# A nanobody against a Parcubacteria nucleotidyltransferase domain

A tyrosine on a helix, with its broad aromatic ring, was the landmark of this site on a polymerase beta nucleotidyltransferase domain-containing protein from the Parcubacteria group. The binder was a nanobody (VHH). All complexes were modelled, and all outcomes were predictions rather than measurements.

Target sequence: MITNEQKNKIAEIAKRHKLALVVLFGSQATGHTHRRSDVDIGYVADKEIDYRENYEISMEMARIFKNPDVELVNIYNVAPDFKKQIADTGIVLYDGNESVFDLFKIHANRIYMETKSLRDYRLTYIKSFLQRYAQ

Starting nanobody: QVKLQQSGGGLVQPGGSLRLSCAASESLENFFLMGWYRQAPGNQRELVATIGFFGGINYADSVKGRFTISRDNAKNTVYLQMNNLEPGDTAVYYCNLRRQSPSGGSEDYWGQGTQVTVSS

Co-folded model of the target and the binder:
Amino acid sequence: MITNEQKNKIAEIAKRHKLALVVLFGSQATGHTHRRSDVDIGYVADKEIDYRENYEISMEMARIFKNPDVELVNIYNVAPDFKKQIADTGIVLYDGNESVFDLFKIHANRIYMETKSLRDYRLTYIKSFLQRYAQ
Amino acid sequence: QVKLQQSGGGLVQPGGSLRLSCAASESLENFFLMGWYRQAPGNQRELVATIGFFGGINYADSVKGRFTISRDNAKNTVYLQMNNLEPGDTAVYYCNLRRQSPSGGSEDYWGQGTQVTVSS
């Protein structure tokens, strides 16, 4: 459960680093956690976030969640099926103009549908390969 | 293949203005980050300004209040309006457009570069 105090701190971080959207995803978003589960944080930014800034943000988030295992991910850079999973199950922690996540969901669904033929071809190839060698 | 054609630039006196353009061969709606970078001789390439997917804008501190990034989706063009130019703004300016790869990750496209020279 994310408190209002935690959300306020996350909003401060997002504004300072020019993040347009911050979402919680993965096991923490779905409630299927194990001991020492990572905190998976997705972002959309109005600038490039290099590896040093990514680390700085993850450390600030680790202090808020009191969990050293924070992973910070640019969710525009993830594969289409993963992007759609985040869109379907993610919990918004910060949204810069209250509409960025809705637009992200539209974008994620569009990319998922546009890439469907590639995923279907890949599945067909894997099935053919497995049938050939699964004698 | 995305092609970026840069135009504008040149020689200008301090206090002057220039407008840089970067025309893309496809819709700007295909890109999640668009921007301008610059590189002076002997220096690393540095950020100048960016526009995020949903229109949020970021400027480097050194150009805030003097430069304005914008886009025209009908023309598939990104602009950098540079006002009150200083000798320190002398550099080669590059546009960058970034989009999602269909298989995941990102694809970067860079313009050819445009020289801006500010001298008295």
């Amino acid at each position: 459960m994310i408190t209002n105090e935690q959300k306020n701190k996350i909003a401060e971080i997002a504004k300072r680093h020019k993040l347009a959207l911050v979402v919680l995803f993965g096991s923490q978003a779905t409630g299927h956690t194990h001991r020492r589960s990572d905190v998976d944080i997705g972002y959309v930014a109005d600038k490039e976030i290099d590896y040093r800034e990514n680390y700085e943000i993850s450390m600030e988030m680790a202090r808020i969640f009191k969990n050293p295992d924070v992973e910070l991910v640019n969710i525009y850079n993830v594969a289409p099926d993963f992007k759609k999973q985040i869109a379907d199950t993610g919990i918004v922690l910060y949204d810069g103009n209250e509409s960025v996540f809705d637009l992200f969901k539209i974008h994620a669904n569009r990319i998922y549908m546009e890439t469907k033929s590639l995923r279907d071809y890949r599945l067909t190839y894997i099935k053919s390969f497995l049938q050939r060698y699964a004698q | 293949q995305v092609k970026l054609q840069q135009s504008g630039g040149g020689l200008v006196q301090p206090g002057g203005s220039l407008r840089l353009s970067c025309a893309a061969s496809e819709s700007l709606e295909n890109f999640f980050l668009m921007g301008w970078y610059r590189q002076a001789p002997g220096n690393q390439r540095e950020l100048v300004a960016t526009i995020g997917f949903f229109g949020g804008i970021n400027y480097a501190d050194s150009v805030k209040g003097r430069f304005t990034i914008s886009r025209d989706n009908a023309k598939n063009t990104v602009y950098l309006q540079m006002n009150n130019l200083e000798p320190g703004d002398t550099a080669v300016y590059y546009c960058n457009l970034r989009r999602q790869s269909p298989s995941g990750g990102s694809e970067d496209y860079w313009g050819q570069g445009t020289q801006v020279t500010v001298s008295s």

Numbering runs sequentially along each chain rather than following an antibody scheme. Initially, the binder's F32 lay against that tyrosine, target Y76, and its F54 against target V44, V100, L103 and F104. Each mutant was built on and compared with the parent sequence, meaning the best design so far.

## 1. S103F

S103F left predicted binding about the same. The CDR3 serine had no lasting contact, whereas phenylalanine reached target L118 and R122. That extra contact brought no evident benefit, and the parent sequence was kept.

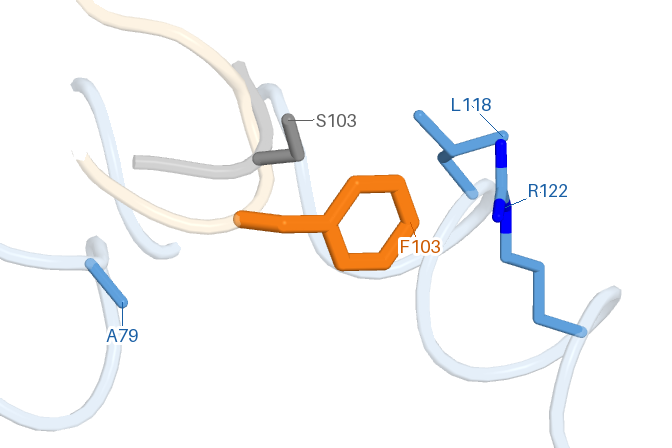
S103F near target A79, L118 and R122, with the old side chain gray, the new one orange and target residues blue. Here and below, any dashes link polar atoms that lie close in one sampled model; some don't hold up in repeat predictions, and the text doesn't count them.

## 2. L33V/G56W

Predicted affinity for L33V/G56W went down. In the parent sequence, L33 in CDR1 rested against target K47, and G56 in CDR2 grazed target D46. The mutant could not be placed reliably, so neither the shorter valine nor the bulky tryptophan could be singled out.

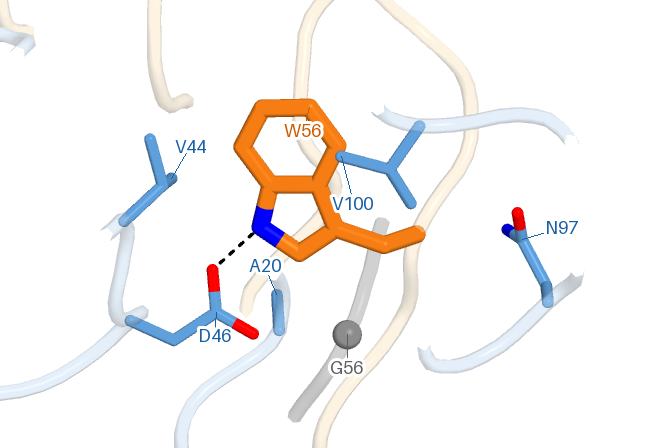
G56W with target A20, V44, D46, N97 and V100.

## 3. L33F

Judged against the parent sequence, L33F weakened predicted binding. Leucine had leaned on target K47, but phenylalanine yielded no trustworthy complex. A rigid ring may fit this spot less well than leucine.

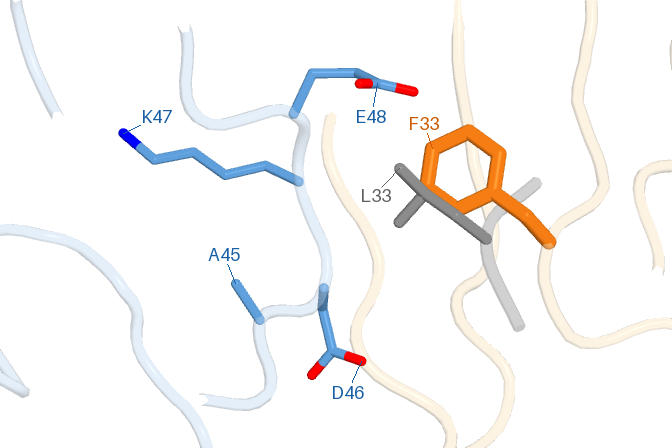
L33F beside target A45, D46, K47 and E48.

## 4. N58G

N58G was evaluated, and the binding prediction was unfavorable. The CDR2 asparagine had also lain against target K47, and with glycine the binding geometry became uncertain. Removing the side chain may have cost that support or loosened the binder's backbone.

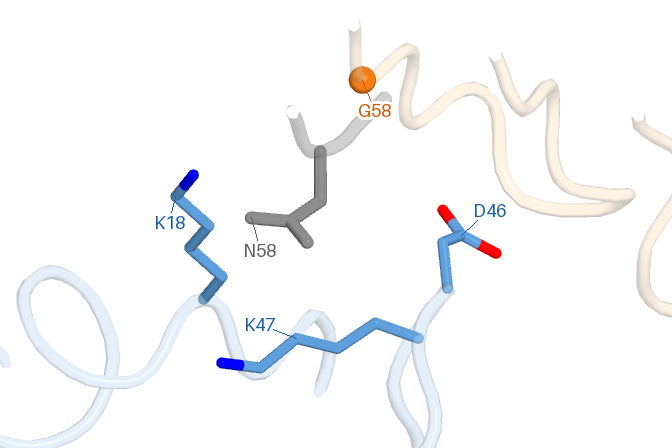
N58G near target K18, D46 and K47.

## 5. L33V/G105N

The L33V/G105N mutant was expected to bind less tightly than the parent sequence. It altered both the leucine touching target K47 and a CDR3 glycine whose backbone hydrogen-bonded to that of target N77. No dependable model emerged, and either substitution could have been responsible.

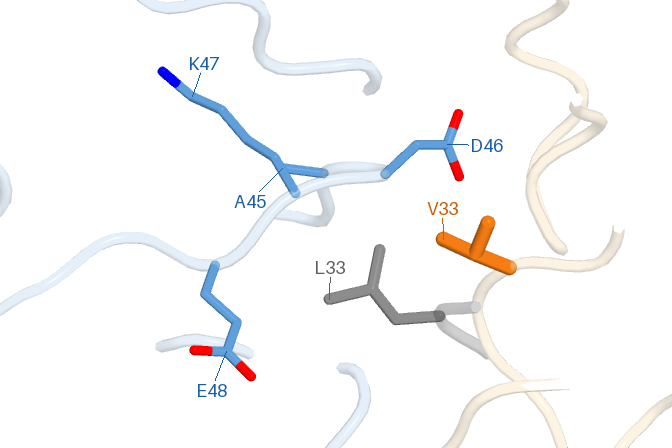
L33V beside target A45, D46, K47 and E48.

## 6. Q100D

Q100D brought a large gain in predicted binding. The CDR3 glutamine had hydrogen-bonded to target K83 and the backbone of target V78. Aspartate instead formed a salt bridge with K83, hydrogen-bonded to target H107 and nestled against Y76. Elsewhere, binder L33 gained contact with target D46.

A short, negative side chain probably suited the neighboring lysine and histidine better than a neutral amide did. This mutant became the parent sequence.

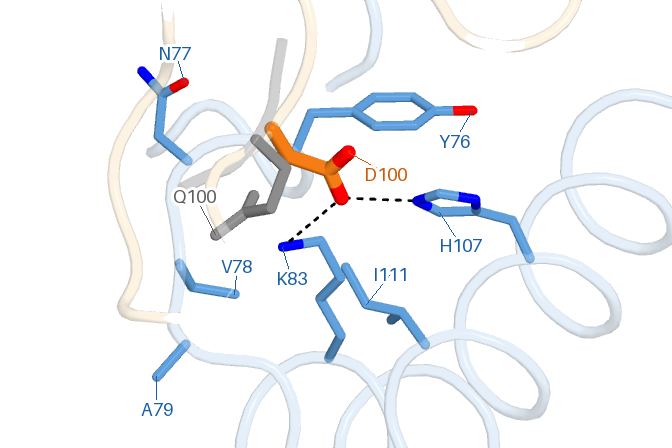
Q100D among target Y76, N77, V78, K83 and H107.

## 7. F32Y

F32Y enhanced predicted binding. The ring stayed against target Y76, and the tyrosine added a hydrogen bond to target N77, as did binder S106. The hydroxyl apparently supplied a polar partner without sacrificing aromatic contact. F32Y was carried forward with Q100D.

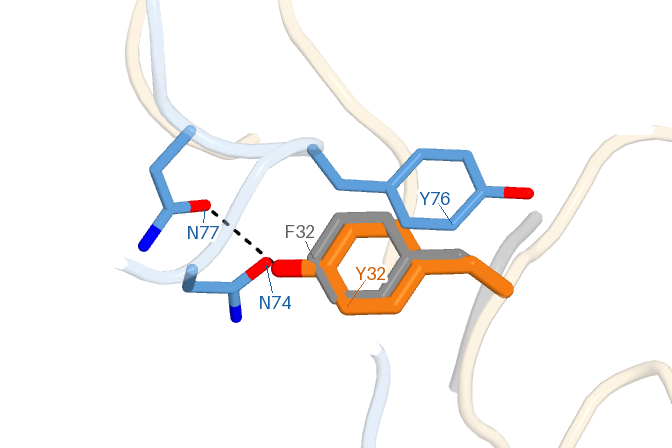
F32Y beside target N74, Y76 and N77.

## 8. I57K/D100N

Predicted affinity for I57K/D100N fell sharply. Binder I57 had skimmed target K18 and D46, while lysine skimmed only D46. Asparagine at 100 lost the links to target K83 and H107, instead touching N77 and hydrogen-bonding to the backbone of Y76. New contacts from binder Y32, L33 and F53 did not compensate. Losing the negative charge was the likely cause, although I57K may have contributed.

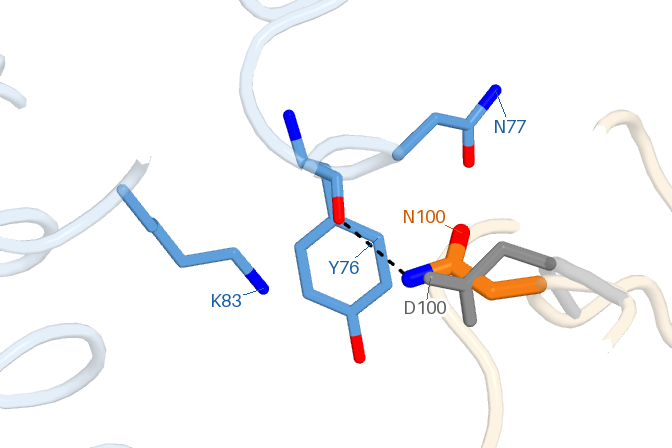
D100N near target Y76, N77 and K83, with the old binder laid onto the new pose.

## 9. S103L/G105L

Compared with the parent sequence, S103L/G105L greatly diminished predicted binding. Neither leucine found a steady partner, and the backbone bond from position 105 to target N77 disappeared. Binder D100 also lost close contact with target K83 and H107, although binder F53 and F54 gained contacts. Together, the leucines seem to have disturbed how CDR3 sat on the target.

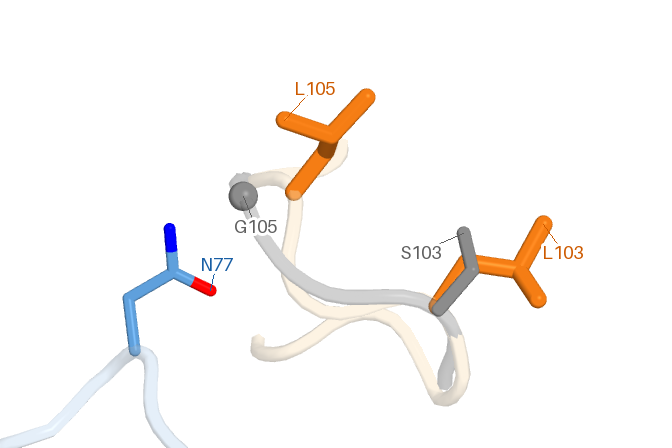
S103L/G105L near target N77, with the old binder laid onto the new pose.

## 10. G105D

G105D was assessed, and the computed effect on binding was unfavorable. Aspartate made no stable contact, and target N77 lost its hydrogen bonds to binder positions 105 and 106. A new backbone bond from binder G104 to target V78 did not make up for them. Since asparagine and leucine at 105 had also appeared in poorer mutants, the loop may depend on glycine's small size or backbone freedom.

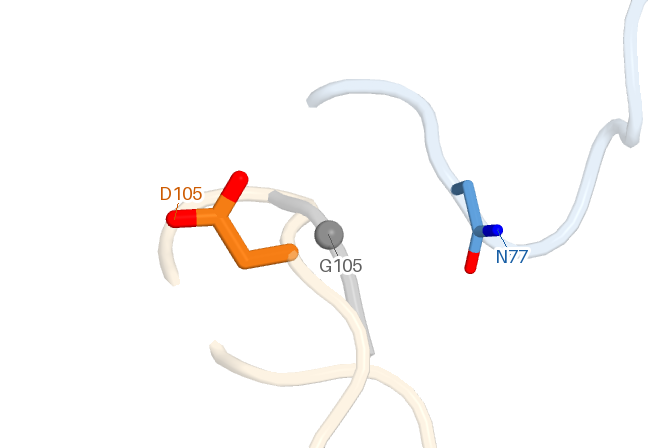
G105D near target N77.

## 11. Y32N/G104P

The Y32N/G104P mutant was predicted to bind far more weakly than the parent sequence. It removed the ring that met target Y76 and N77, and put rigid proline where glycine had brushed target residues 77 to 80. Either could have been disruptive, but the modelled complex was too uncertain to show how.

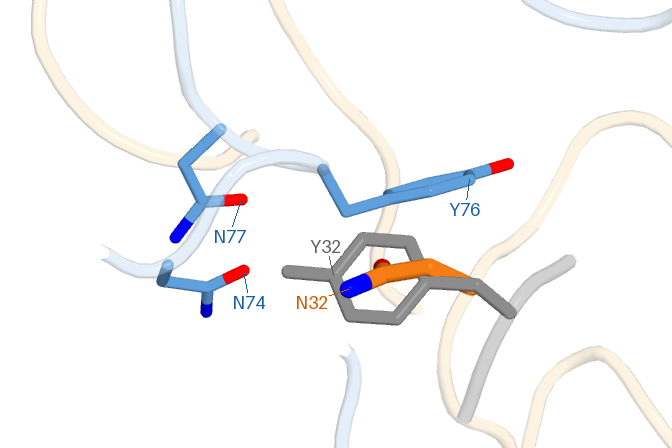
Y32N beside target N74, Y76 and N77.

## 12. G104S/S106T

G104S/S106T caused a large loss in predicted binding. Neither new residue held a contact, and the nanobody shifted. Binder Y32 and position 106 both lost their hydrogen bonds to target N77, while binder D100 left target Y76 and N58 left target K18. Fresh contacts from binder Y32 and F53 did not offset this. Even modest added bulk, at one position or both, may have crowded this turn.

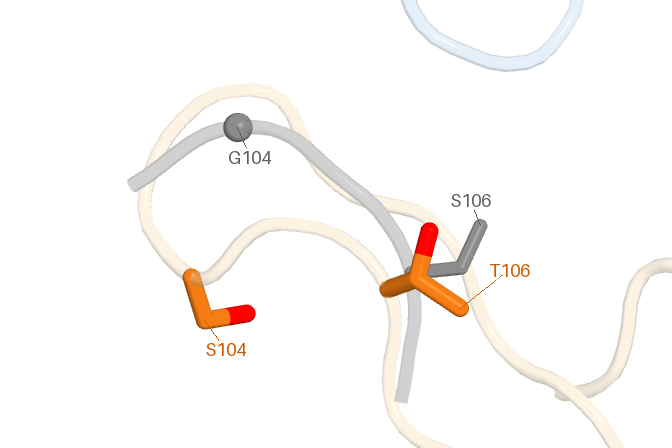
G104S/S106T, with the old binder laid onto the new pose and no target residue close enough to draw.

## 13. F53T

Predicted binding was essentially unaffected by F53T. The CDR2 phenylalanine had no persistent contact in the parent sequence, and threonine only grazed target Y76. The ring seemed dispensable at this stage, but the substitution was not adopted.

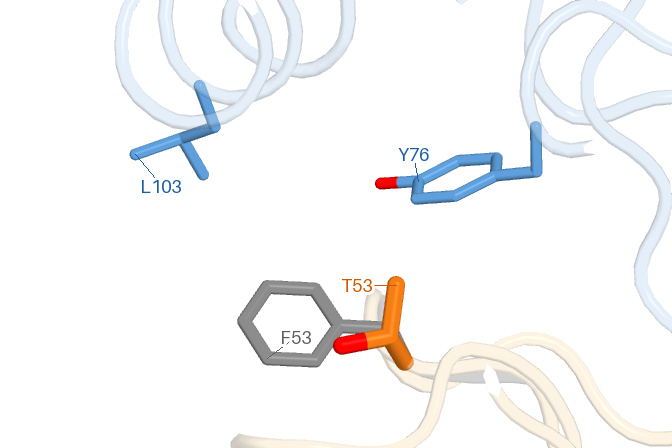
F53T near target Y76 and L103.

## 14. G52S/I57T

Predicted affinity for G52S/I57T went up. Glycine had merely brushed target D46, whereas serine sat against it and formed a hydrogen bond, a natural role for a hydroxyl beside an acidic residue. Position 57 went from glancing contacts to a hydrogen bond between its backbone and target K18. Binder F54 also reached target Y76. Neither substitution was tested alone, and both entered the parent sequence.

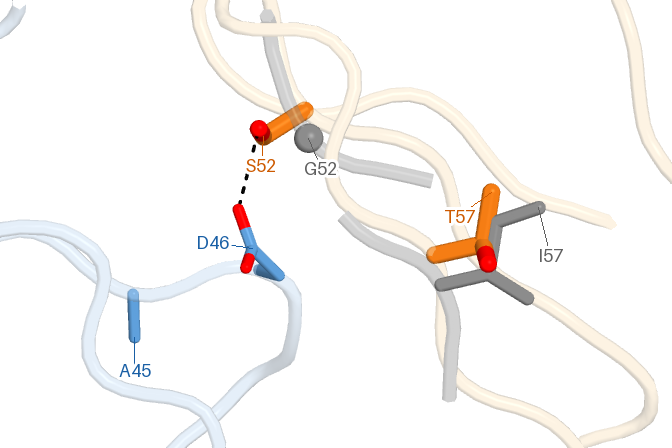
G52S/I57T near target A45 and D46.

## 15. R98K/S106I

Against the parent sequence, R98K/S106I made little difference to predicted binding. Lysine preserved arginine's salt bridge with target E48. Isoleucine traded serine's hydrogen bond to target N77 for contact with Y76 and N77, and binder Y32 lost its own bond to N77. The gains and losses may have balanced, and the parent sequence stayed.

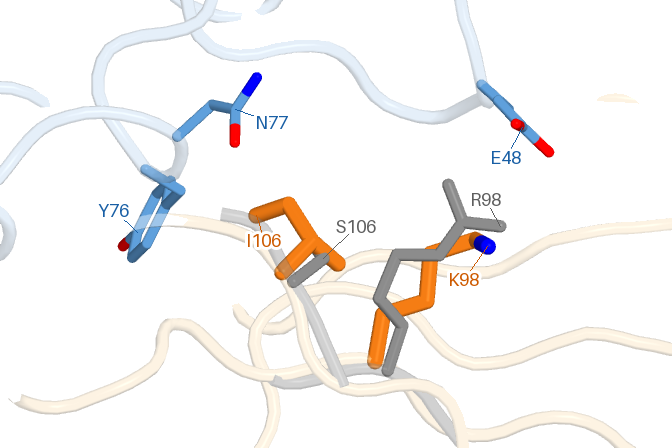
R98K/S106I with target E48, Y76 and N77.

## 16. S52K

S52K was tested, and the binding prediction was strongly unfavorable. Serine had fitted against target D46 and hydrogen-bonded to it, but lysine gave no credible complex. Despite its complementary charge, lysine was probably too long for a position that had accommodated glycine and serine.

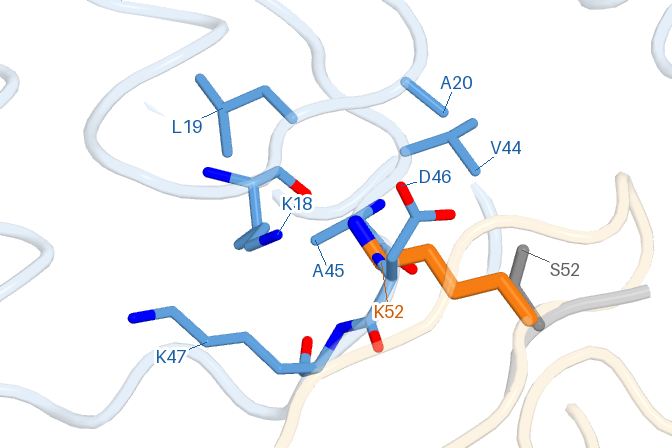
S52K near target K18, V44, D46 and K47, with the mutant laid onto the earlier design's pose.

## What the predictions favored

The best design was F32Y/G52S/I57T/Q100D. It had a confidently modelled interface and far better predicted binding than the starting nanobody.

Final sequence: QVKLQQSGGGLVQPGGSLRLSCAASESLENFYLMGWYRQAPGNQRELVATISFFGGTNYADSVKGRFTISRDNAKNTVYLQMNNLEPGDTAVYYCNLRRDSPSGGSEDYWGQGTQVTVSS

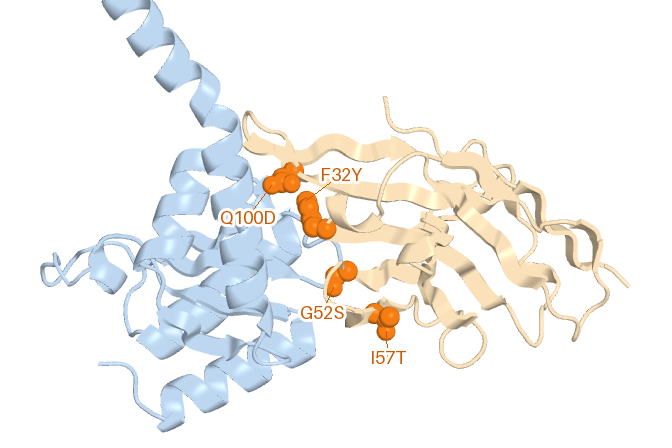
The final complex, with the target pale blue, the binder pale orange and the side chains that differ from the start as orange spheres.

The predictions favored an acidic side chain at binder position 100, facing target K83 and H107, and a tyrosine at 32, meeting both Y76 and N77. Along the target's D46–K47–E48 loop, they favored leucine at 33, asparagine at 58, a positive charge at 98, and serine at 52 paired with threonine at 57. Binder T50 bonded to the backbone of target D46 and binder F54 covered a hydrophobic patch including target V44, V100 and L103, though neither was varied.

The models argued against a long side chain at 52, a ring at 33, glycine at 58 and loss of the charge at 100. They also favored keeping the glycines at 104 and 105 beside target N77, most directly at 105, which was tested alone.